Interviewer: The target is a phage gp6-like head-tail connector protein from Sphingomonadaceae.

Target sequence: MPEPITLAEAKAHCRVLDDSEDSLFPGWIAAAREVVENFTGHILAPREVTQTFDDFGRVELRAWPIAADAVFVVSYTDPAGVDHVVGDARLISGVRPARLRPAFGAAWPMPLYSPGAVSVTVTAGYATPADVPQSLKQAMLLLIGHYFANRDAVITGTISGELPLGVEALCRPYRMVWIA

Starting antibody Fv: VH: EVKLHQSGAELVNPGASVKISCKAPGYTFTDSIMEWVKQRPGHGLEWIGEIMTKFGYTNYNEKFKDKATFTADTSSNTAYMQLSSLTSDDSAVYYCAKEEDPYWGQGTTVTVSS VL: DIELTQSPSSMYASLGERVTITCKASQDIGNNLNWFQQKPGKSPKTLIYHASNLADGVPSRFSGSGSGQDYSLIISSLEFEDMGIYYCLQAYKLPYTFGGGTKLELK

Co-folded model of the target and the binder:
């Protein structure tokens, strides 16, 4: 899956003119993408994602965007401990958050009364790097620059402080506000 | 139903520190952001800050930046808030709340003795 | 900081009455507005997120509306269990800020 930021773009942002750091940039690009994805719920490199639920109460997906024709699988464990797939669930993805509903005129099956008894796997994310919002790409670039500037620091506490300047501001409009 | 379980009430001396815990279900802990909120009688609600539990990145309300410190332990699915240099103004109920969970934690009452 | 002004600060209403509580932001917050209910002695519970989405387990008599700077929480037919304090919150820009609250009491 192509990253939203290419090696060339990352190097240009950090003003690296040669290939001496090429082995490090892919890791920084992936780490920056994961931070932005975790912060916003937006999937910037399209892929299958899995979310679990205790039951079928409200099956609302954190991941976004999700195409109307996205491939998805709904599975659950029944009260006898047997795993099943729900073959006719409906995906509602026109407005965030994306949701799942049972087929017209049907009800959800009965899952085991246990944490995580229901699982949804769905293809989510922007189809191509060009589709990724520019402000989220810029947030990735700021993070990559932060990793580049601190590449000699192995101490995670130094990295785990406040988000770099501007990253929060660039990402905040893309968070679904679900406090709490 | 309430899924976030906070540590119990604290009675502490001025100048001391206290560490409040907030335990979440493991399957959602690292895919969310934990929020911390202060409530004093008659003062409404104040946002203290948040932590990205997977990465440890934090955002603090500037008002609380020298007061509160957030950490998270993914092995125990527990977030922590430490309040330092306690004064009577820190006597309050403190809540944790997790993104996408409508039920806040039950609250932790901190009382700073006079 | 973005200021949220709730109106009214308190009100009395009768069972079955339609109740409207408003929240005005000092700037456009792009529907990043949540509503919370706090019953006496309890922790807050989210009612509405992103201006109009009903949170899990919240009765359908609750709804949210608005955009830009002006938002409303509506209870279509007040029930006894709806007594308490209602807060709005913006999460558009740090720091998050709450409205001052609206105390809802039975007439």
């Amino acid at each position: 899956m192509p990253e939203p930021i290419t090696l060339a773009e990352a190097k240009a942002h950090c003003r690296v003119l040669d290939d001496s750091e090429d082995s490090l940039f892919p890791g920084w690009i992936a780490a920056a993408r994961e931070v932005v994805e975790n912060f916003t719920g937006h999937i910037l490199a399209p892929r299958e994602v899995t979310q679990t639920f205790d039951d079928f109460g409200r099956v609302e997906l954190r991941a976004w965007p999700i195409a109307a024709d996205a491939v998805f699988v709904v599975s659950y464990t029944d009260p006898a401990g047997v795993d099943h797939v729900v073959g006719d669930a409906r995906l509602i993805s026109g407005v965030r958050p994306a949701r799942l509903r049972p087929a017209f005129g049907a009800a959800w099956p009965m899952p085991l009364y246990s944490p995580g008894a229901v699982s949804v796997t769905v293809t989510a994310g922007y189809a191509t790097p060009a589709d990724v919002p520019q402000s989220l790409k810029q947030a990735m670039l700021l993070l990559i620059g932060h990793y580049f500037a601190n590449r000699d620091a192995v101490i995670t506490g130094t990295i785990s402080g406040e988000l770099p300047l501007g990253v929060e501001a660039l990402c905040r409009p893309y968070r679904m506000v679900w406090i709490a | 139903e309430v899924k976030l379980h906070q540590s119990g009430a604290e009675l502490v001396n001025p100048g001391a520190s206290v560490k409040i815990s907030c335990k979440a279900p493991g399957y959602t802990f690292t895919d969310s952001i934990m929020e911390w909120v202060k409530q004093r009688p008659g003062h409404g609600l104040e946002w203290i800050g948040e932590i990205m539990t997977k990465f440890g990145y934090t955002n603090y309300n500037e008002k609380f930046k020298d007061k509160a410190t957030f950490t998270a332990d993914t092995s125990s699915n527990t977030a922590y808030m430490q309040l330092s240099s306690l004064t009577s103004d820190d006597s309050a109920v403190y809540y944790c709340a997790k993104e996408e969970d409508p039920y806040w934690g039950q609250g932790t009452t901190v009382t700073v003795s006079s | 900081d973005i200021e949220l002004t709730q109106s009214p600060s308190s009100m009395y209403a009768s069972l079955g009455e339609r109740v409207t509580i408003t929240c005005k932001a000092s700037q456009d917050i792009g529907n990043n507005l949540n509503w919370f209910q706090q019953k006496p002695g309890k922790s807050p519970k989210t009612l509405i997120y992103h201006a109009s989405n009903l949170a899990d387990g919240v009765p359908s008599r609750f709804s949210g509306s608005g955009s830009g700077q002006d938002y409303s929480l509506i209870i279509s037919s007040l029930e006894f269990e709806d007594m308490g304090i209602y807060y709005c919150l913006q999460a558009y820009k740090l720091p998050y800020t709450f409205g001052g609250g609206t105390k809802l009491e039975l007439k």

Designer: Every structure and outcome here is a computed prediction, with nothing measured in an assay.

Interviewer: Numbering each chain sequentially, what happens with VH I33Y and VH E100W?

Designer: Predicted binding is much weaker. In the reference, our starting design, VH I33 rests against target F39, while VH E100 forms a salt bridge with target R62 and touches W178. The mutant has no reliable pose. Added bulk or lost charge could be responsible, but the mutations can't be separated.

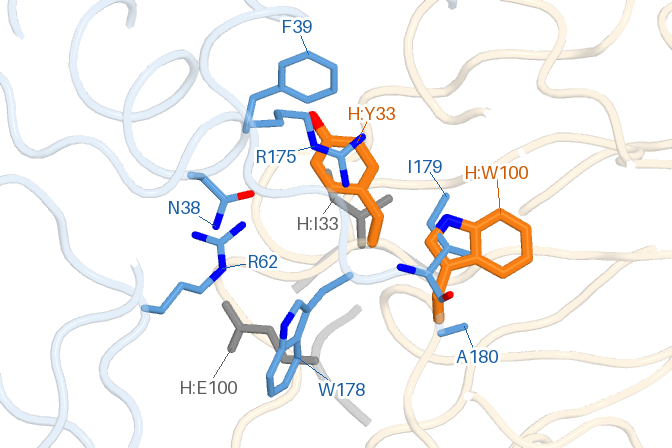
VH I33Y and E100W overlaid on the reference pose near target F39, R62 and W178, with old side chains gray, new ones orange and target residues blue. In every panel, a dashed line is a polar contact in that particular model; only those that persist from model to model count as bonds in the text.

Interviewer: And VH Y57M, in CDR-H2?

Designer: The modelled interaction gets much weaker. Methionine meets target V35 and L163, as tyrosine does, but backbone hydrogen bonds vanish from VH T30 to target N38 and VL L54 to target R58. A flexible chain may support this hydrophobic patch less well than a ring.

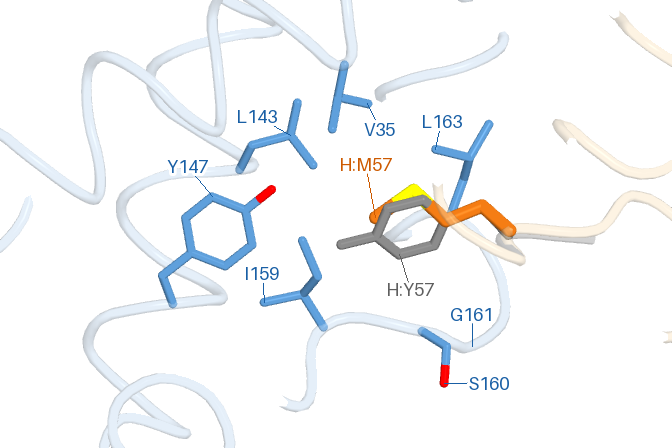
VH Y57M among target V35, I159 and L163.

Interviewer: What about VH E99P, in CDR-H3?

Designer: It ranks lower. Proline gains contact with target W178 and a backbone hydrogen bond with I179, but gives up glutamate's salt bridges to target R62 and R175. Those arginines probably favor an acidic partner.

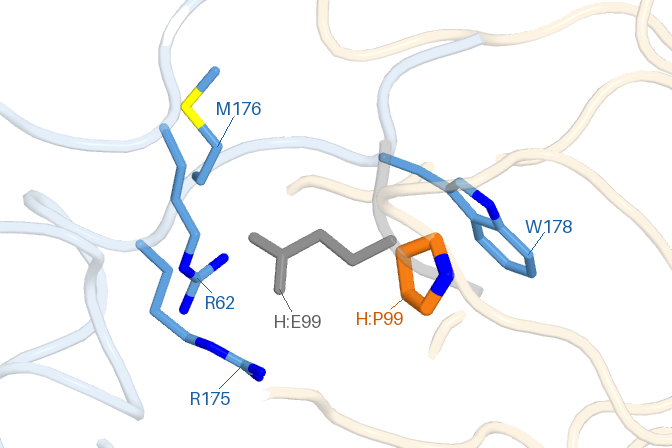
VH E99P beside target R62, R175 and W178.

Interviewer: Suppose we combine VH Y57F with VL L94S.

Designer: Predicted binding is stronger, and this mutant becomes the reference. Phenylalanine keeps target V35 and L163 and also reaches L143, I159 and P164. In CDR-L3, leucine lies against target E168 and R172, whereas serine only grazes E168. A small polar residue may suit those charged neighbors, though neither mutation can take sole credit.

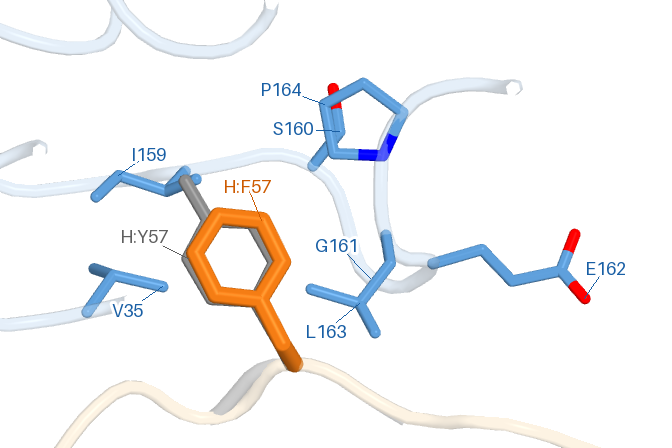
VH Y57F with target V35, I159, L163 and P164.

Interviewer: How does VH F55L fare?

Designer: The mutant ranks lower. Phenylalanine covers target E34, V35 and N38, while leucine reaches only E34 and V35. The broader ring seems to span this helix surface better.

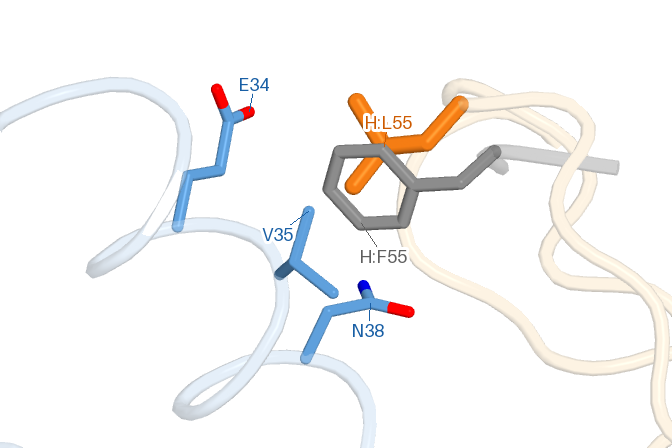
VH F55L against target E34, V35 and N38.

Interviewer: What do VL N32H and VL Y92L do together?

Designer: The ranking is about the same, so neither is kept. In CDR-L1, asparagine has no stable contact, and histidine only brushes target R172, P173 and R175. Leucine retains tyrosine's backbone hydrogen bond to target R172, which needs no particular side chain. Elsewhere, VH E99 loses its salt bridge to target R175.

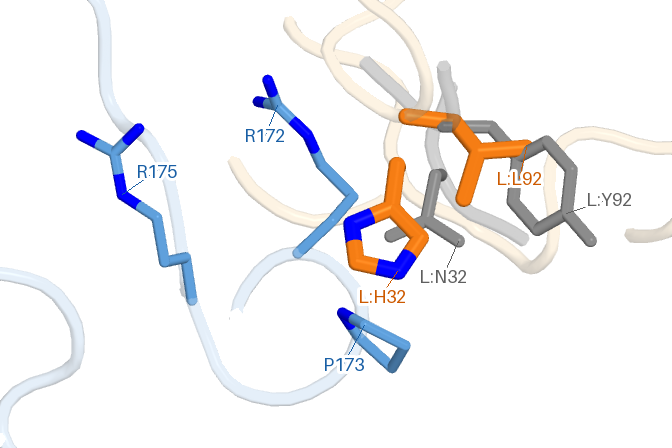
VL N32H and Y92L near target R172, P173 and R175.

Interviewer: And VL Y96L, in CDR-L3?

Designer: The modelled interaction gets stronger, making this the reference. Tyrosine hydrogen-bonds to target R172 and R175 and touches I179, while leucine simply lies against R172. Meanwhile, VH E50 trades its salt bridge with target R175 for one with R172, and VH N59 meets target E168. A smaller side chain may let its neighbors settle, though the contacts don't clearly explain the gain.

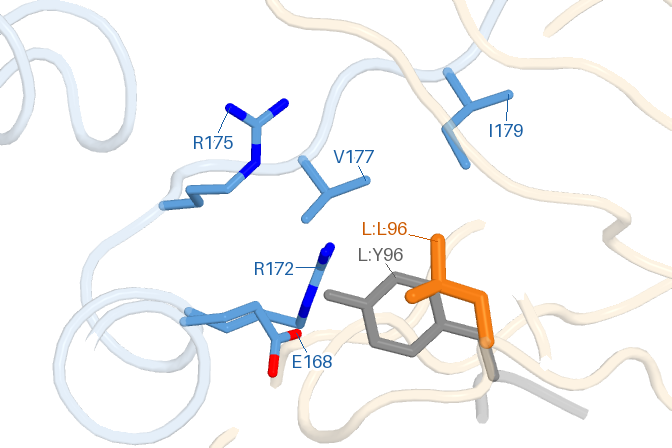
VL Y96L beside target R172, R175 and I179.

Interviewer: What about VL N32H alone?

Designer: Predicted binding is stronger, and we carry it forward. Asparagine only skims this stretch of the target, but histidine rests on P173 and hydrogen-bonds to the backbone of P173 and R175. VH P102 and VL T46 also gain contact with target W178. The earlier paired mutant differs at VL 92 and 96, so histidine's benefit may depend on its surroundings.

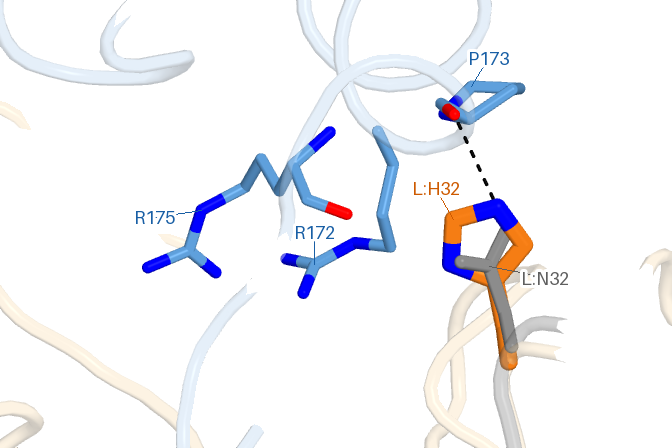
VL N32H with target R172, P173 and R175.

Interviewer: Does VL L89I change anything?

Designer: It ranks about level, so the reference stays. Leucine grazes target I179 and A180, and isoleucine just I179, while VL F36 loses contact with I179. Such light contact may leave little for the side chain's shape to affect.

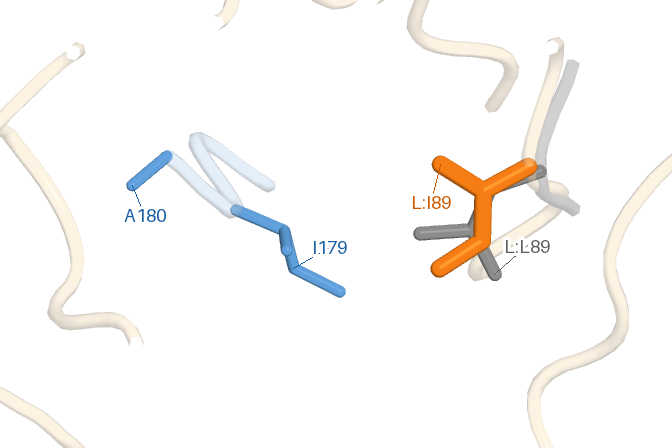
VL L89I near target I179 and A180.

Interviewer: What if we restore the tyrosine, with VH F57Y?

Designer: Predicted binding is essentially unchanged, and phenylalanine stays. In this background both rings contact target V35 and L163, and VH T30 regains its hydrogen bond to target N38. The hydroxyl seems to matter little, hinting that VL L94S contributed to the earlier paired gain, although the surroundings have since changed.

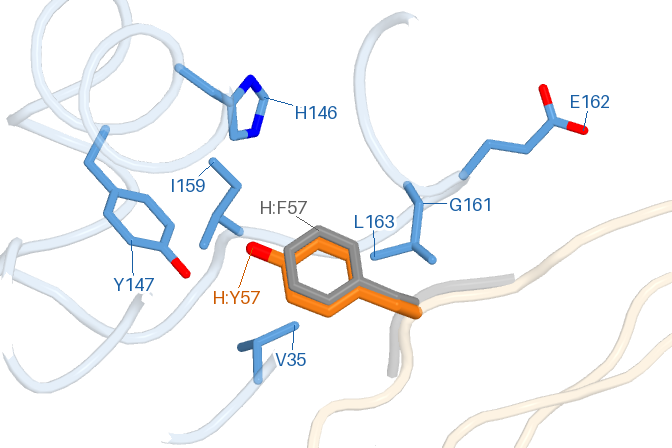
VH F57Y beside target V35 and L163.

Interviewer: How about VH E35R with VL N34G?

Designer: That mutant ranks lower. The CDR-H1 glutamate lies against target I179 and A180. Arginine hydrogen-bonds to their backbone but brings positive charge close to target R172 and R175. In CDR-L1, glycine loses asparagine's hydrogen bonds to the backbone of target V177 and I179. Repulsion, lost anchoring or both could explain the drop.

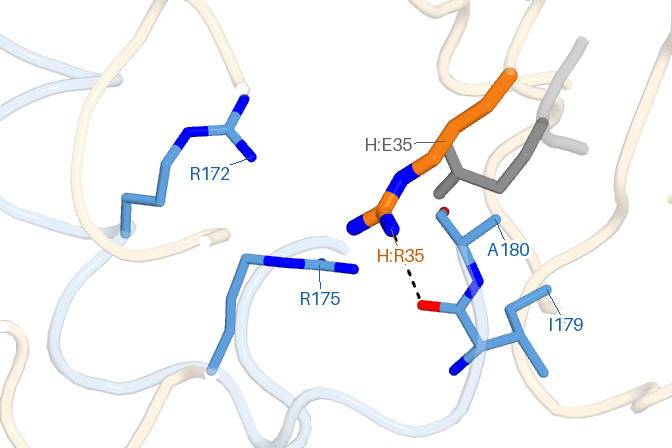
VH E35R with target R172, R175, I179 and A180.

Interviewer: And VH P102M, in CDR-H3?

Designer: The modelled interaction gets weaker. Proline sits against target W178, whereas methionine touches R58 and A180 instead. VL N34 also loses its hydrogen bond to target V177. Proline's compact, rigid ring probably helps seat the target's C-terminal tail.

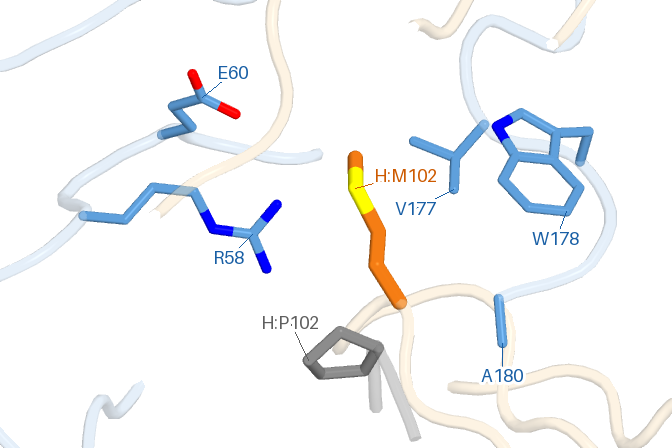
VH P102M among target R58, W178 and A180.

Interviewer: What comes of VH F57H plus VL N34K?

Designer: Predicted binding is weaker. Histidine keeps phenylalanine's contacts with target V35 and L163 and adds a hydrogen bond to the G161 backbone. Lysine touches target V177 but loses asparagine's hydrogen bonds to the tail. Both mutants lacking VL N34 rank lower, which suggests it matters, but each carries another mutation, and histidine's polarity could also cost something here.

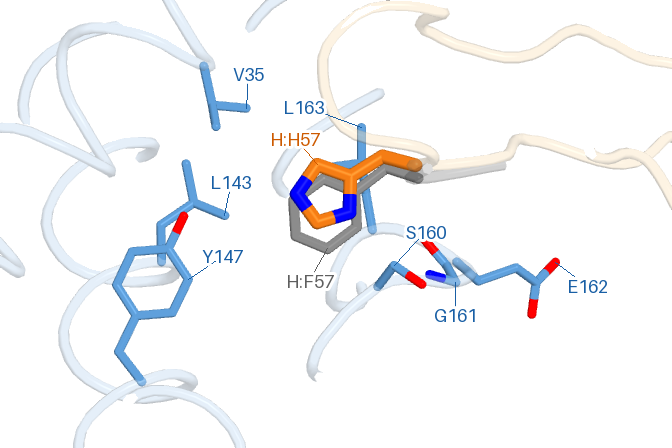
VH F57H near target V35, G161 and L163.

Interviewer: What about VL D56L with VL Y92R?

Designer: The ranking hardly moves, and neither is adopted. In CDR-L2, leucine removes a negative charge near target D55, keeps contact with R58 and W178, and adds G57. Arginine rests on target P173 as tyrosine does. Easing the apparent repulsion brings no net gain in this pairing.

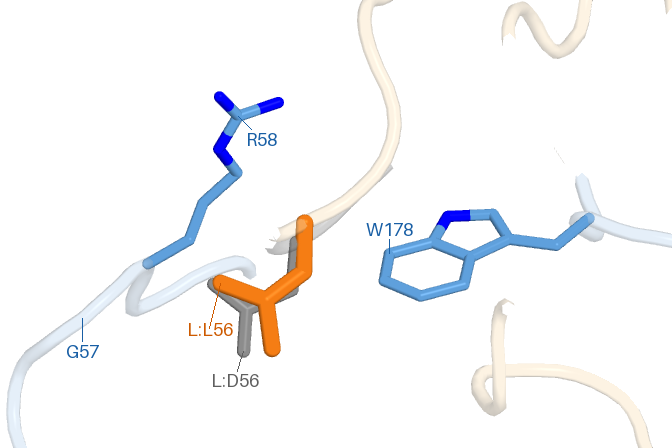
VL D56L beside target G57, R58 and W178.

Interviewer: And VL Y92L on its own?

Designer: The modelled interaction holds steady, so tyrosine stays. Leucine takes over the contact with target P173, and VH E99 gains a backbone hydrogen bond with target W178. An aromatic ring appears unnecessary here.

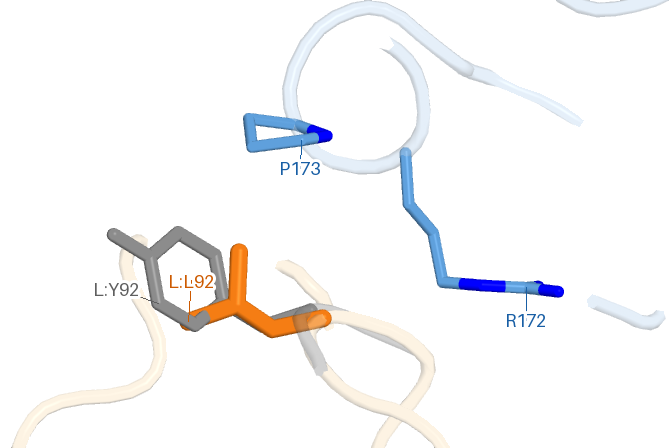
VL Y92L next to target R172 and P173.

Interviewer: What if that side chain goes altogether, with VL Y92G?

Designer: Again it ranks about the same, and the reference stands. Glycine loses target P173 and only brushes R172. Hydrogen bonds from VL N34 to target V177 and VL S94 to target E168 disappear, while VH E35 gains a salt bridge with target R175. The side chain at VL 92 seems to contribute little.

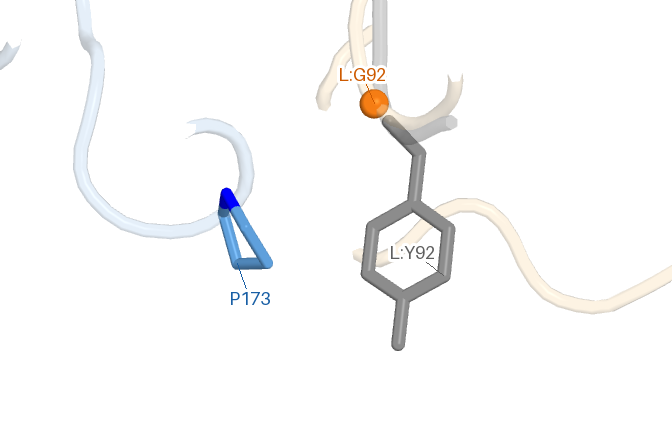
VL Y92G near target P173.

Interviewer: Which design comes out best overall?

Designer: The one carrying VH Y57F with VL N32H, L94S and Y96L. It ranks far higher than the start, with a confidently predicted interface.

Final sequences: VH: EVKLHQSGAELVNPGASVKISCKAPGYTFTDSIMEWVKQRPGHGLEWIGEIMTKFGFTNYNEKFKDKATFTADTSSNTAYMQLSSLTSDDSAVYYCAKEEDPYWGQGTTVTVSS VL: DIELTQSPSSMYASLGERVTITCKASQDIGNHLNWFQQKPGKSPKTLIYHASNLADGVPSRFSGSGSGQDYSLIISSLEFEDMGIYYCLQAYKSPLTFGGGTKLELK

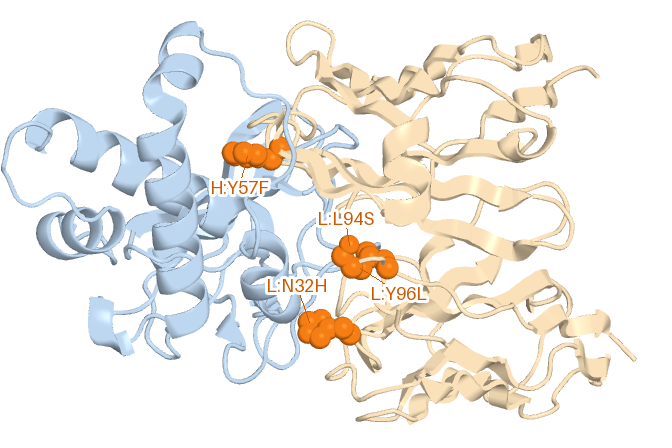
The final complex, with the target pale blue, the binder pale orange and side chains differing from the start as orange spheres.

Interviewer: So what does this target want from a binder?

Designer: The predictions favor aromatic cover for the patch around target V35, N38 and L163: phenylalanine at VH 55 and phenylalanine or tyrosine at VH 57, with VH M52 alongside. They also favor acidic partners for the target's arginines, with VH E99 facing R62 and R175, and VH E50 modelled against R172 and R175.

Along the target's tail, the favored design offers hydrogen bonds to the backbone from VL H32 and N34, and sets VH P102 against target W178. Near target E168 and R172, it uses leucine at VL 96 and serine at VL 94, though serine appears only as part of a paired change. VL 92 tolerates varied side chains, and VL 89 accepts leucine or isoleucine.

The predictions argue against aliphatic replacements for the CDR-H2 rings, proline at VH 99 and methionine at VH 102. More tentatively, since the evidence comes from paired mutations, they discourage bulky aromatics at VH 33 and 100, positive charge at VH 35 and giving up VL N34.